Changing an antibody Fv against an Aquimarina plasmid stabilization protein

The target is a plasmid stabilization protein from Aquimarina: MVLKTALQFAKDFKSIKDVSLRHKVKHVLESLKTAKSVNDVPHFKKINGNDKAYKMGIGFYYLVGIITSEQEITLMRLLHRDQVLQVIKNT

The starting Fv, with VH and VL each numbered sequentially: VH: DVQLVESGGGLVQPGGSRKLSCSASGFTVRSYFMHWVRQAPEKGLEWVAYIDDDTGDGYYADTVKGRFTISRDDPKNTLFLQMTSLRSEDTAMYYCVRDAKPGAPRAEIFWGQGTTLTVSS VL: DIVMTQATSSVPVTPGESVSISCRSSKSLLLSFGINSLYWFLQRPGQSPQLLIYRATNRASGVPDRFSGSGSGTAFTLTISRLEAEDVGVYYCMQKFQSPVTFGAGTKLELK

The two are predicted to dock like this:
């Protein structure tokens, strides 16, 4: 698949200090790049009320992406469970 | 009206197996991160495992990795902990814990009453 | 793993006094927006733990306002003003910043 990243995703990823989590995220990114479609990557689920938005849990974080075409996904955010409400309020 | 009821404890031999159950009422188990936390006699709290509400993936403490499996049965609204290769240091009270929902304005974390596992010859 | 340290294991107390319990983490628990992934629980004698404070400073539902949490990063404090006899038990701090989840060893408050 074609994998793109939003500016805010890059900032979210740079703020992560957990080396194990960074490795897990990078592994998911590689899986997305080699997959034929998002349905071939385990544990991506649609977000309620949006046909193109997907989320995936990685430990205490959520990876949020948008399918921009049949074989293209843009990663939007990487959010800790404790910060989700504040992010919703600020967007 | 949130309730968590653990069961399946008791006495087992070292090297044995046991499956703990946590029956939930007043909420849907699948909608929450669920944990197992244990407390050895006269000791503090030790996290054992949690199950992701979206993926169903289990995450484990190093002390139990490879021996314990967390799972759930969504139709039965029940959380499980399958334990194998039990050791004396696994002797503890085991609590089922419902974690807070992400994005909720207030965190609500609920603990069951616990079930006691004793691993002794 | 993030090590949670509660340096004081036991504190003898008298109803009516103010008490502070410290918790330190081996790594910062601070997320963006000033949020700390730090939790306080009370386990009364013979009972299951109950949530007191979430995300370092927020009282859980039904928790009296004599309980307050403070601190950020690696150092956190739970303060109980006007302590009541029912406040005796073991207080645990917990981090949920990263897996594995870890607890402090606990601080026991007991009547003199």
């Amino acid at each position: 698949m074609v994998l793109k990243t939003a500016l805010q995703f890059a900032k979210d990823f740079k703020s992560i200090k957990d080396v194990s989590l960074r490795h897990k995220v990078k592994h998911v990114l590689e899986s997305l790049k080699t997959a034929k479609s998002v349905n071939d990557v385990p544990h991506f689920k649609k977000i309620n009320g949006n046909d193109k938005a997907y989320k995936m849990g990685i430990g205490f974080y959520y990876l949020v992406g948008i399918i921009t075409s049949e074989q293209e996904i843009t990663l939007m955010r990487l959010l800790h469970r404790d910060q989700v409400l504040q992010v919703i309020k600020n967007t | 009206d949130v309730q968590l009821v653990e069961s399946g404890g008791g006495l087992v031999q070292p090297g044995g197996s046991r499956k703990l159950s946590c029956s939930a009422s007043g909420f849907t188990v699948r909608s929450y991160f669920m944990h197992w936390v244990r407390q050895a006699p006269e000791k503090g709290l030790e996290w054992v495992a949690y199950i992701d509400d979206d993926t169903g993936d289990g995450y484990y403490a190093d002390t139990v990795k490879g021996r314990f499996t967390i799972s759930r049965d969504d139709p039965k609204n029940t959380l499980f902990l399958q334990m194998t290769s039990l050791r004396s240091e696994d002797t503890a009270m085991y609590y089922c814990v419902r974690d807070a929902k992400p994005g909720a304005p207030r965190a609500e974390i609920f603990w069951g009453q616990g079930t006691t596992l004793t691993v002794s010859s | 793993d993030i090590v949670m340290t509660q340096a004081t294991s036991s504190v003898p107390v008298t109803p009516g006094e103010s008490v502070s319990i410290s918790c330190r983490s081996s790594k910062s628990l601070l997320l963006s927006f000033g949020i700390n992934s730090l939790y306080w629980f009370l386990q009364r004698p013979g009972q299951s733990p109950q949530l007191l404070i979430y995300r370092a400073t927020n009282r859980a539902s039904g928790v009296p306002d004599r309980f307050s949490g403070s601190g950020s990063g690696t150092a956190f404090t739970l303060t109980i003003s006007r302590l009541e006899a029912e406040d005796v038990g073991v207080y645990y701090c917990m981090q949920k910043f990263q897996s594995p989840v870890t607890f402090g060893a606990g601080t026991k408050l007991e009547l003199k």

All structures and binding outcomes here are computed predictions, with no experiment behind them.

1. The VH Y50P + VL S37Y mutant is predicted to bind worse than the starting design, our first template. VH Y50 in CDR-H2 rests against target G59 and F60, and VL S37 in CDR-L1 hydrogen-bonds to target D82. The mutant has no reliable model, but proline removes an aromatic surface and tyrosine puts a bulky ring in place of a small donor. Either could be responsible.

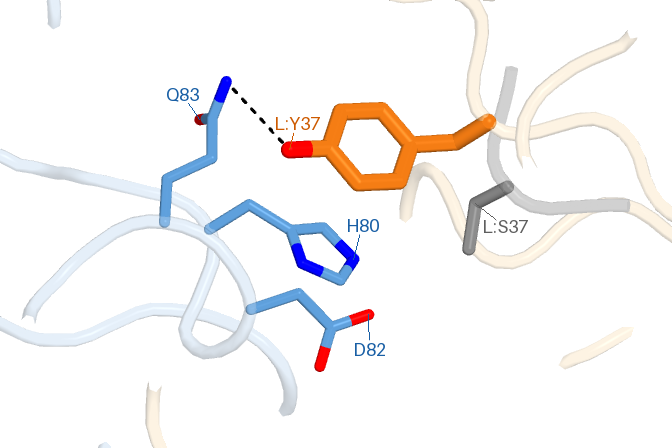
VL S37Y near target H80, D82 and Q83, with the old side chain in gray, the new one in orange and target residues in blue. Dashes in these pictures mark polar contacts in a single prediction; the discussion ignores those that don't recur across predictions.

2. In silico, the affinity of VL R55S is on par with the template, which stays. This CDR-L2 arginine lies against target D82 and forms a salt bridge with it. Serine cannot supply that charge, so the bridge looks dispensable, although the mutant's pose is too uncertain to show whether anything compensates.

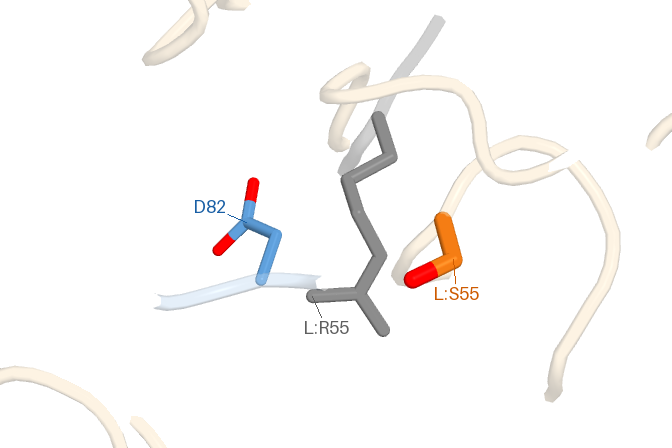
VL R55S beside target D82.

3. Predicted binding under VH P105S + VL Q98H is roughly preserved, and neither change is kept. VH P105 in CDR-H3 sits against target L85, while VL Q98 in CDR-L3 only grazes target F60. The new side chains cannot be placed reliably, but the tie suggests that neither original is critical.

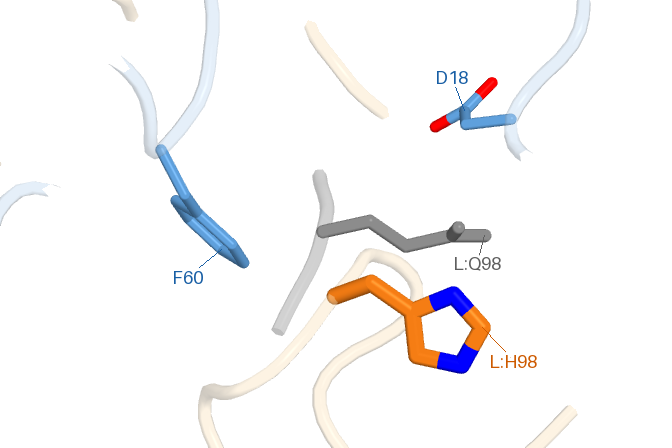
VL Q98H with target D18 and F60.

4. VL K96R is expected to bind about as well as the template, so lysine stays. At this CDR-L3 position, both residues lie against target F60 and hydrogen-bond through their backbone to target H80. Arginine adds a salt bridge to target D82, but VL R55 stops packing against that same aspartate. The gain and loss may simply cancel.

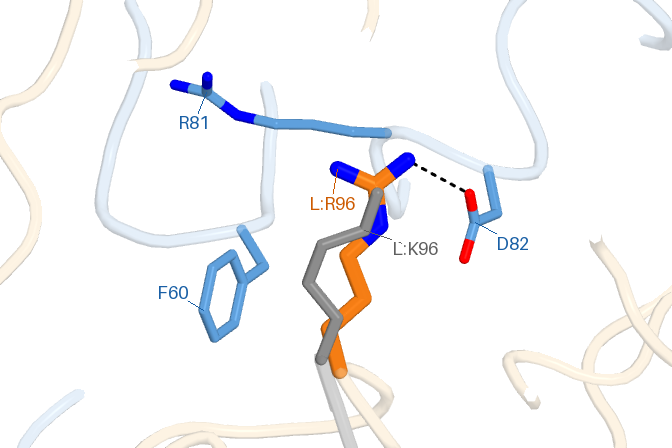
VL K96R among target F60, R81 and D82.

5. In silico, VL S99E improves affinity, and it becomes the template. Serine at this CDR-L3 position hardly reaches target F60, whereas the longer glutamate packs against it. VH P102 also gains packing on target V84, and VL Y39 on target D82. In exchange, VH Y50 and Y59 ease away from target G59, costing Y59 its hydrogen bond to that backbone. I read the benefit as extra reach and a slightly different seating, since the new charge forms no salt bridge.

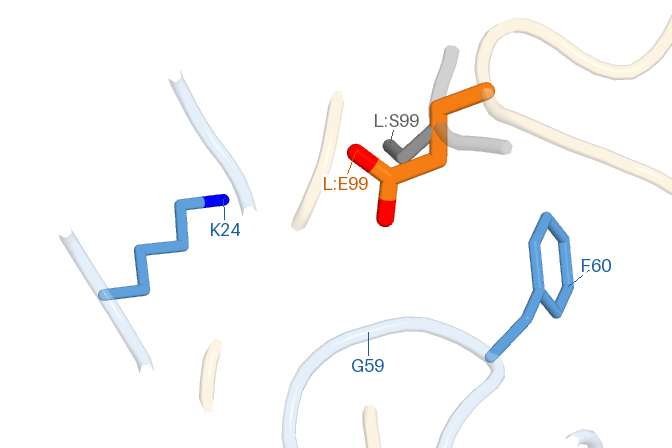
VL S99E with target K24, G59 and F60.

6. Modelled binding is impaired under VL S32A + K96R. Alanine cannot make the hydrogen bond from VL S32 in CDR-L1 to target Q83, and there is no dependable structure to show what becomes of the VL K96 contacts with target F60 and H80. K96R alone was neutral, which casts suspicion on alanine, but that was on the earlier template.

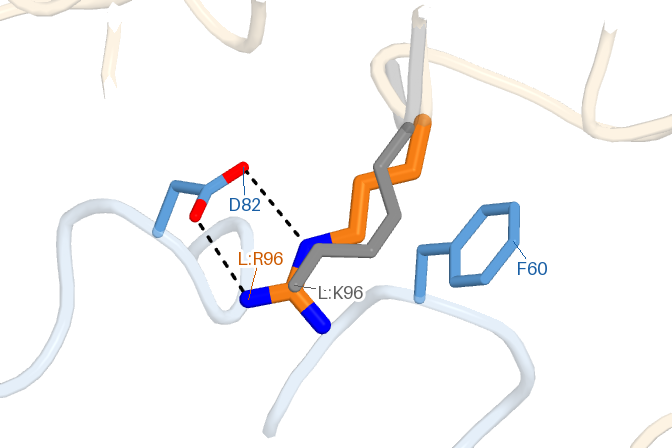
VL K96R near target F60 and D82.

7. VL L31V + S37N is predicted to bind far worse. Both positions are in CDR-L1, where L31 leans on target H80 and S37 donates a hydrogen bond to target D82. Valine is shorter and branches closer to the backbone, and asparagine holds its donor farther out than serine. Conservative as these changes look, either may spoil a close fit, though no trustworthy pose shows it.

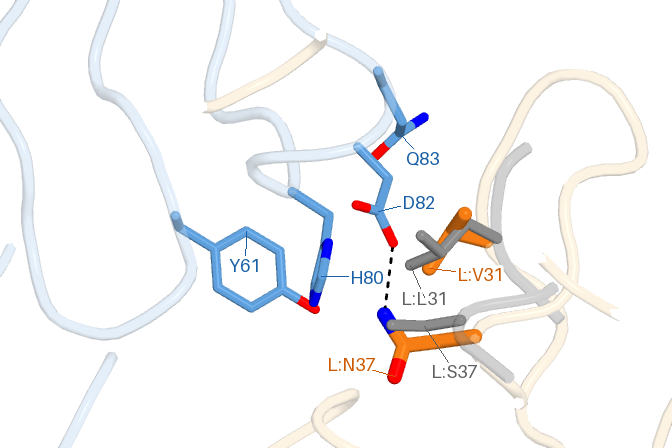
VL L31V + S37N around target Y61, H80, D82 and Q83.

8. In silico, affinity falls sharply with VH G103L + VL L31W. VH G103 in CDR-H3 just brushes target V84 and L85, and VL L31 provides the packing on target H80. Both replacements add considerable bulk, so crowding is plausible. With the structure unresolved, I cannot assign the loss to either site.

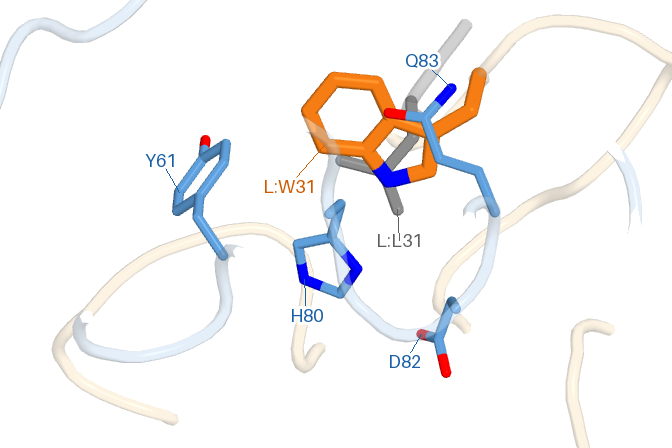
VL L31W near target Y61, H80, D82 and Q83.

9. Predicted binding under VH Y50F + VL S37R is badly impaired. Phenylalanine keeps the ring that VH Y50 lays against target F60, making it the milder change chemically. Arginine might seem a natural partner for target D82, but it is much longer than the serine that hydrogen-bonds there. I suspect it does not fit, though the model is too uncertain to confirm that.

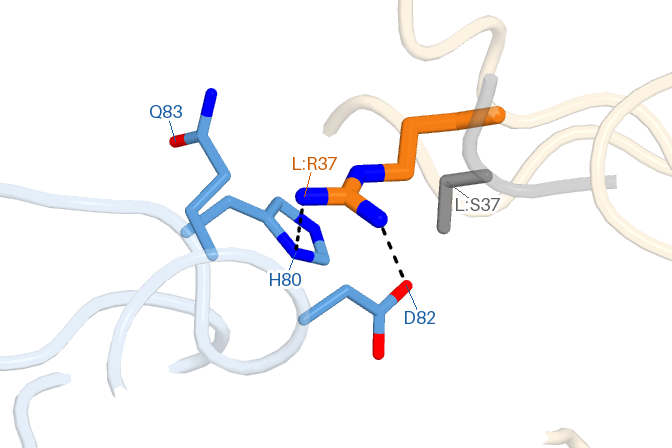
VL S37R facing target H80, D82 and Q83.

10. VH D53M + VL L31Y is expected to bind much more weakly. Methionine gives up the salt bridge from VH D53 in CDR-H2 to target R81, while tyrosine replaces the leucine on target H80 with a larger, rigid ring. No credible pose emerges, and both remain possible causes.

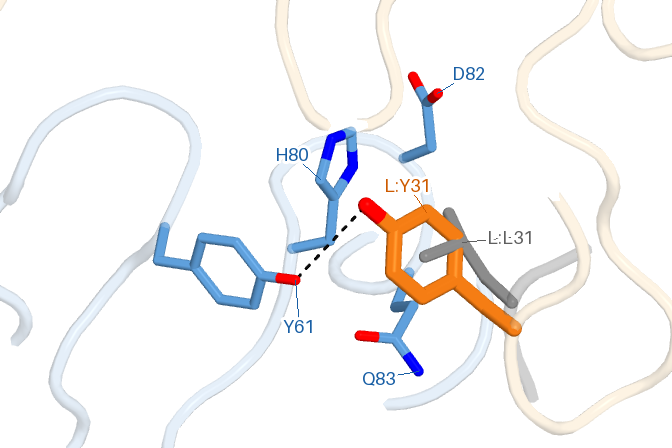
VL L31Y alongside target Y61, H80, D82 and Q83.

11. In silico, VH P105S + VL R55Y lowers affinity. In this template, VH P105 has only a glancing contact with target L85, and VL R55 still pairs with target D82. Serine at VL 55 was tolerated earlier, as was P105S in another pair, so an awkward ring near D82 seems likelier than the lost charge. That is tentative, because the template has changed and the mutant's geometry is uncertain.

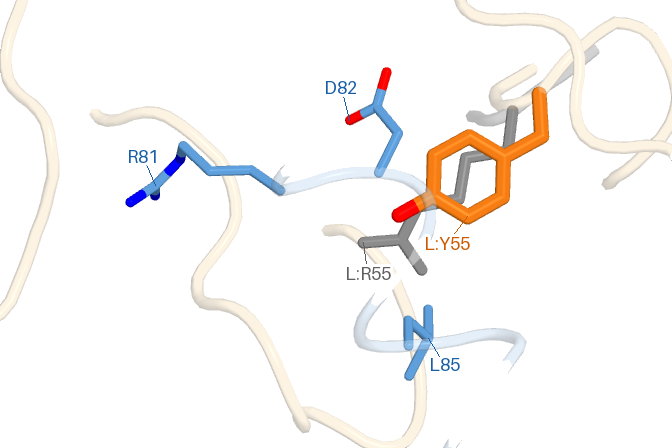
VL R55Y with target R81, D82 and L85.

12. Computed binding is severely impaired under VL L31T + S32L. Threonine offers less hydrophobic reach toward target H80, and leucine cannot reproduce the serine's hydrogen bond to target Q83. The new contacts are unknown. Small and large replacements of VL L31 have now accompanied steep losses, suggesting that leucine's shape matters, though always with a second change present.

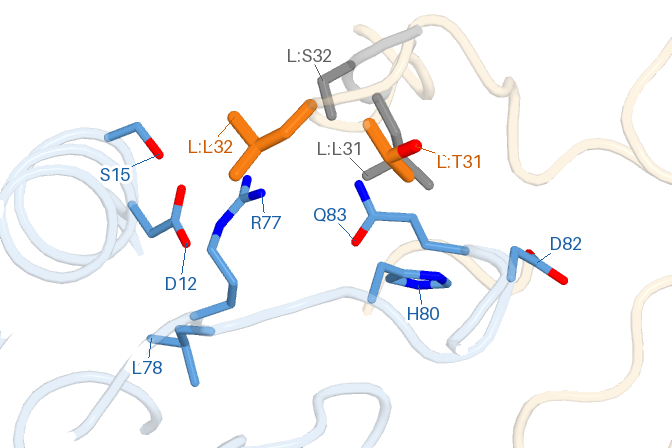
VL L31T + S32L near target D12, R77, H80 and Q83.

13. VH Y50W + Y59W is predicted to bind far worse. In CDR-H2, Y50 contacts target F60, and Y59 lightly touches target K24 and G59. Tryptophan offers more surface, but a pair of them may be too much beside this target loop. The modelling gives no firm arrangement to check that against.

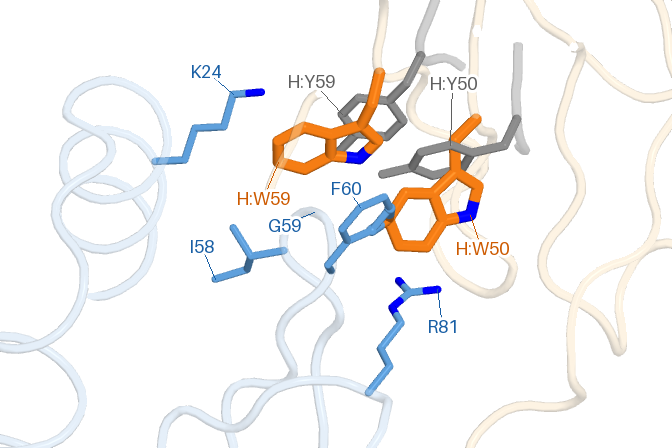
VH Y50W + Y59W around target K24, G59 and F60.

14. In silico, VL S37H causes a large drop in affinity. As a lone change, it shows directly that the serine bonded to target D82 matters. Histidine can also donate a hydrogen bond, so the likely problem is size and geometry, although its placement is unreliable. That reading also fits the losses in pairs containing tyrosine, asparagine or arginine here.

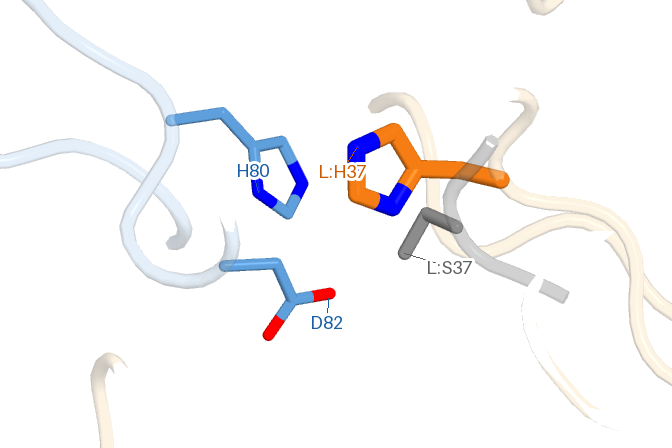
VL S37H next to target H80 and D82.

15. Predicted binding improves under VH D52Q + VL S32K, and both enter the template. VH D52 in CDR-H2 scarcely reaches target G57 and G59, while glutamine packs on both and hydrogen-bonds to the G59 backbone. Glycines leave their backbone accessible, which should suit a longer, neutral amide. VL K32 trades the serine's bond to target Q83 for a salt bridge with target D12, despite approaching the positive target R77.

Nearby, VH Y50 regains target G59 and bonds to the F60 backbone, and VH D53 bonds to target Y62. The VL R55 bridge and VL Y39 packing at target D82 are lost, as is VH P102's packing on target V84. Both changes make plausible contributions, and the credit cannot be divided.

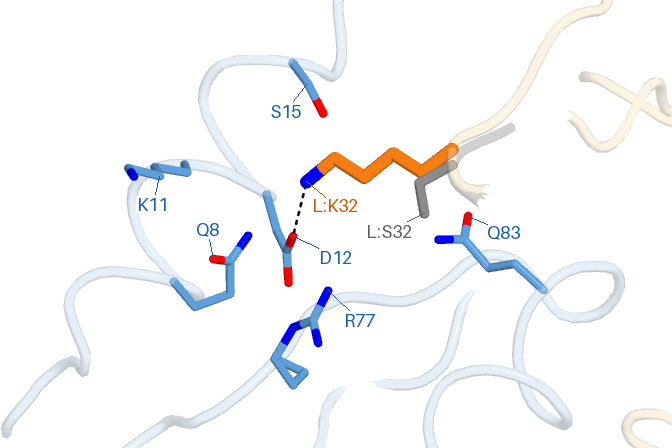
VL S32K with target D12, R77 and Q83.

16. VH Y50R + T55S is expected to bind worse. Arginine still covers target G59 and F60, with its hydrogen bond going to the backbone of G59 instead of F60. In the same CDR, serine keeps the threonine's contact with target H43 but loses target G57. VH D54 switches its salt bridge from target K55 to K45, and VL Y39 packs on target D82 again. Losing the aromatic ring or the threonine methyl could explain the decline.

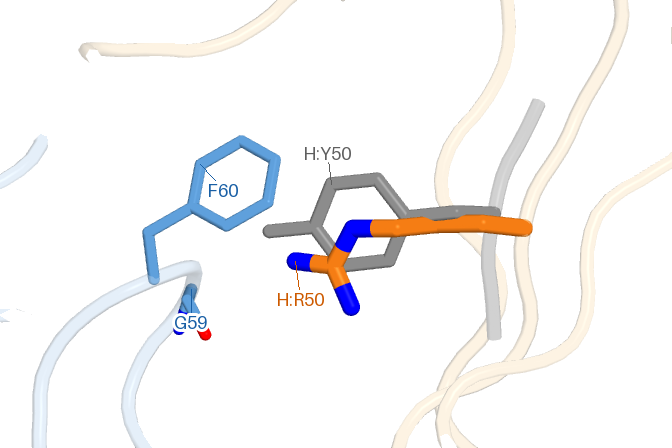
VH Y50R against target G59 and F60.

17. In silico, VH G103T + VL F97L raises affinity, and this pair is carried forward. VH T103 only skims target V84, L85 and I88, much as glycine skimmed R81, V84 and L85. VL L97 in CDR-L3 keeps phenylalanine's backbone hydrogen bond to target H80. These direct contacts hardly explain the gain, so the loops may be settling differently. VL Y39 packing and the VL R55 bridge return at target D82, and VL Q98 meets target D18, while the VH D53 bond to target Y62 and a VH D99 bridge to target R81 disappear.

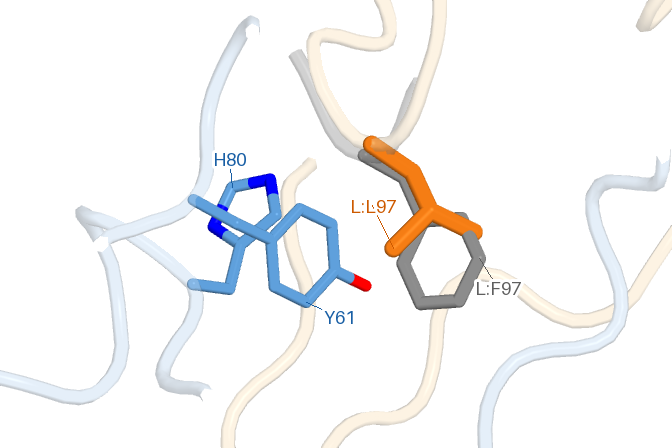
VL F97L beside target Y61 and H80.

18. Modelled binding is about preserved under VH Y50F + D53E, so the template stands. Phenylalanine covers target G59 and F60 as tyrosine does, suggesting that the hydroxyl is dispensable. Glutamate reaches target Y62 and R81, which aspartate only grazes, making a hydrogen bond and a salt bridge respectively. VL E99 gains a bridge to target K24 but leaves F60, and VH Q52 loses its bond to the target G59 backbone. Those losses may offset the new bonds.

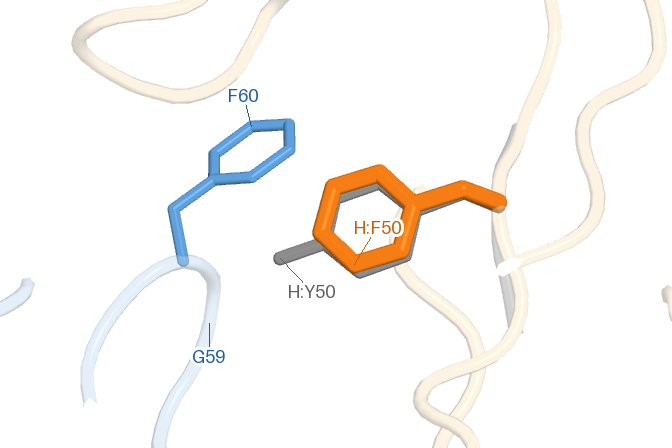
VH Y50F with target G59 and F60.

The best design is mutant 17, carrying VH D52Q + G103T and VL S32K + F97L + S99E. It is predicted to bind far better than the start, with a confidently modelled interface: VH: DVQLVESGGGLVQPGGSRKLSCSASGFTVRSYFMHWVRQAPEKGLEWVAYIQDDTGDGYYADTVKGRFTISRDDPKNTLFLQMTSLRSEDTAMYYCVRDAKPTAPRAEIFWGQGTTLTVSS VL: DIVMTQATSSVPVTPGESVSISCRSSKSLLLKFGINSLYWFLQRPGQSPQLLIYRATNRASGVPDRFSGSGSGTAFTLTISRLEAEDVGVYYCMQKLQEPVTFGAGTKLELK

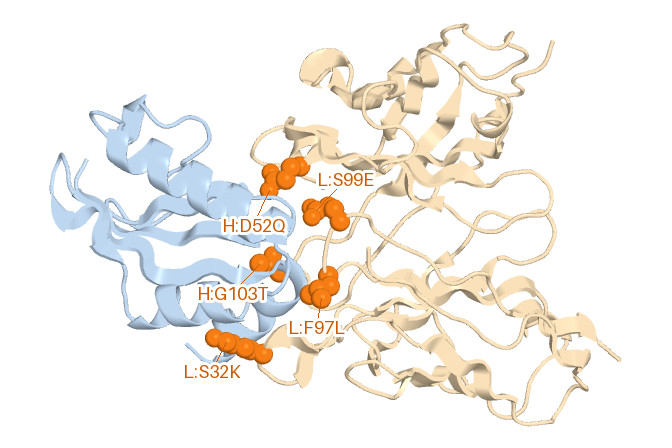
The final complex, with the target in pale blue, the binder in pale orange and side chains that differ from the start as orange spheres.

The predictions favor a close fit of CDR-L1 against target H80 through V87. Keep a small hydrogen-bond donor at VL S37 for target D82, supported by VL Y39, and keep leucine at VL 31 against H80. VL F33 and I35 supply hydrophobic packing along that helix, while VL 96 and 97 hold H80 through their backbones. Lysine at VL 32, reaching target D12, belongs to a favored pair.

Around target G57 to F60, the models favor a single aromatic ring at VH 50, glutamine at VH 52 for the exposed backbone, and the reach of glutamate at VL 99. VH F33 and VL K96 and V101 also cover F60, and VH P102 packs on target Y62, R81 and V84. VH T103 and VL L97 are favored together, for unclear reasons.

Avoid enlarging VL S37, and be wary of replacing VL L31 or putting tryptophans at both VH 50 and 59. Extra salt bridges to target D82 or R81 bring no predicted gain in these mutants, where they come at the expense of other contacts.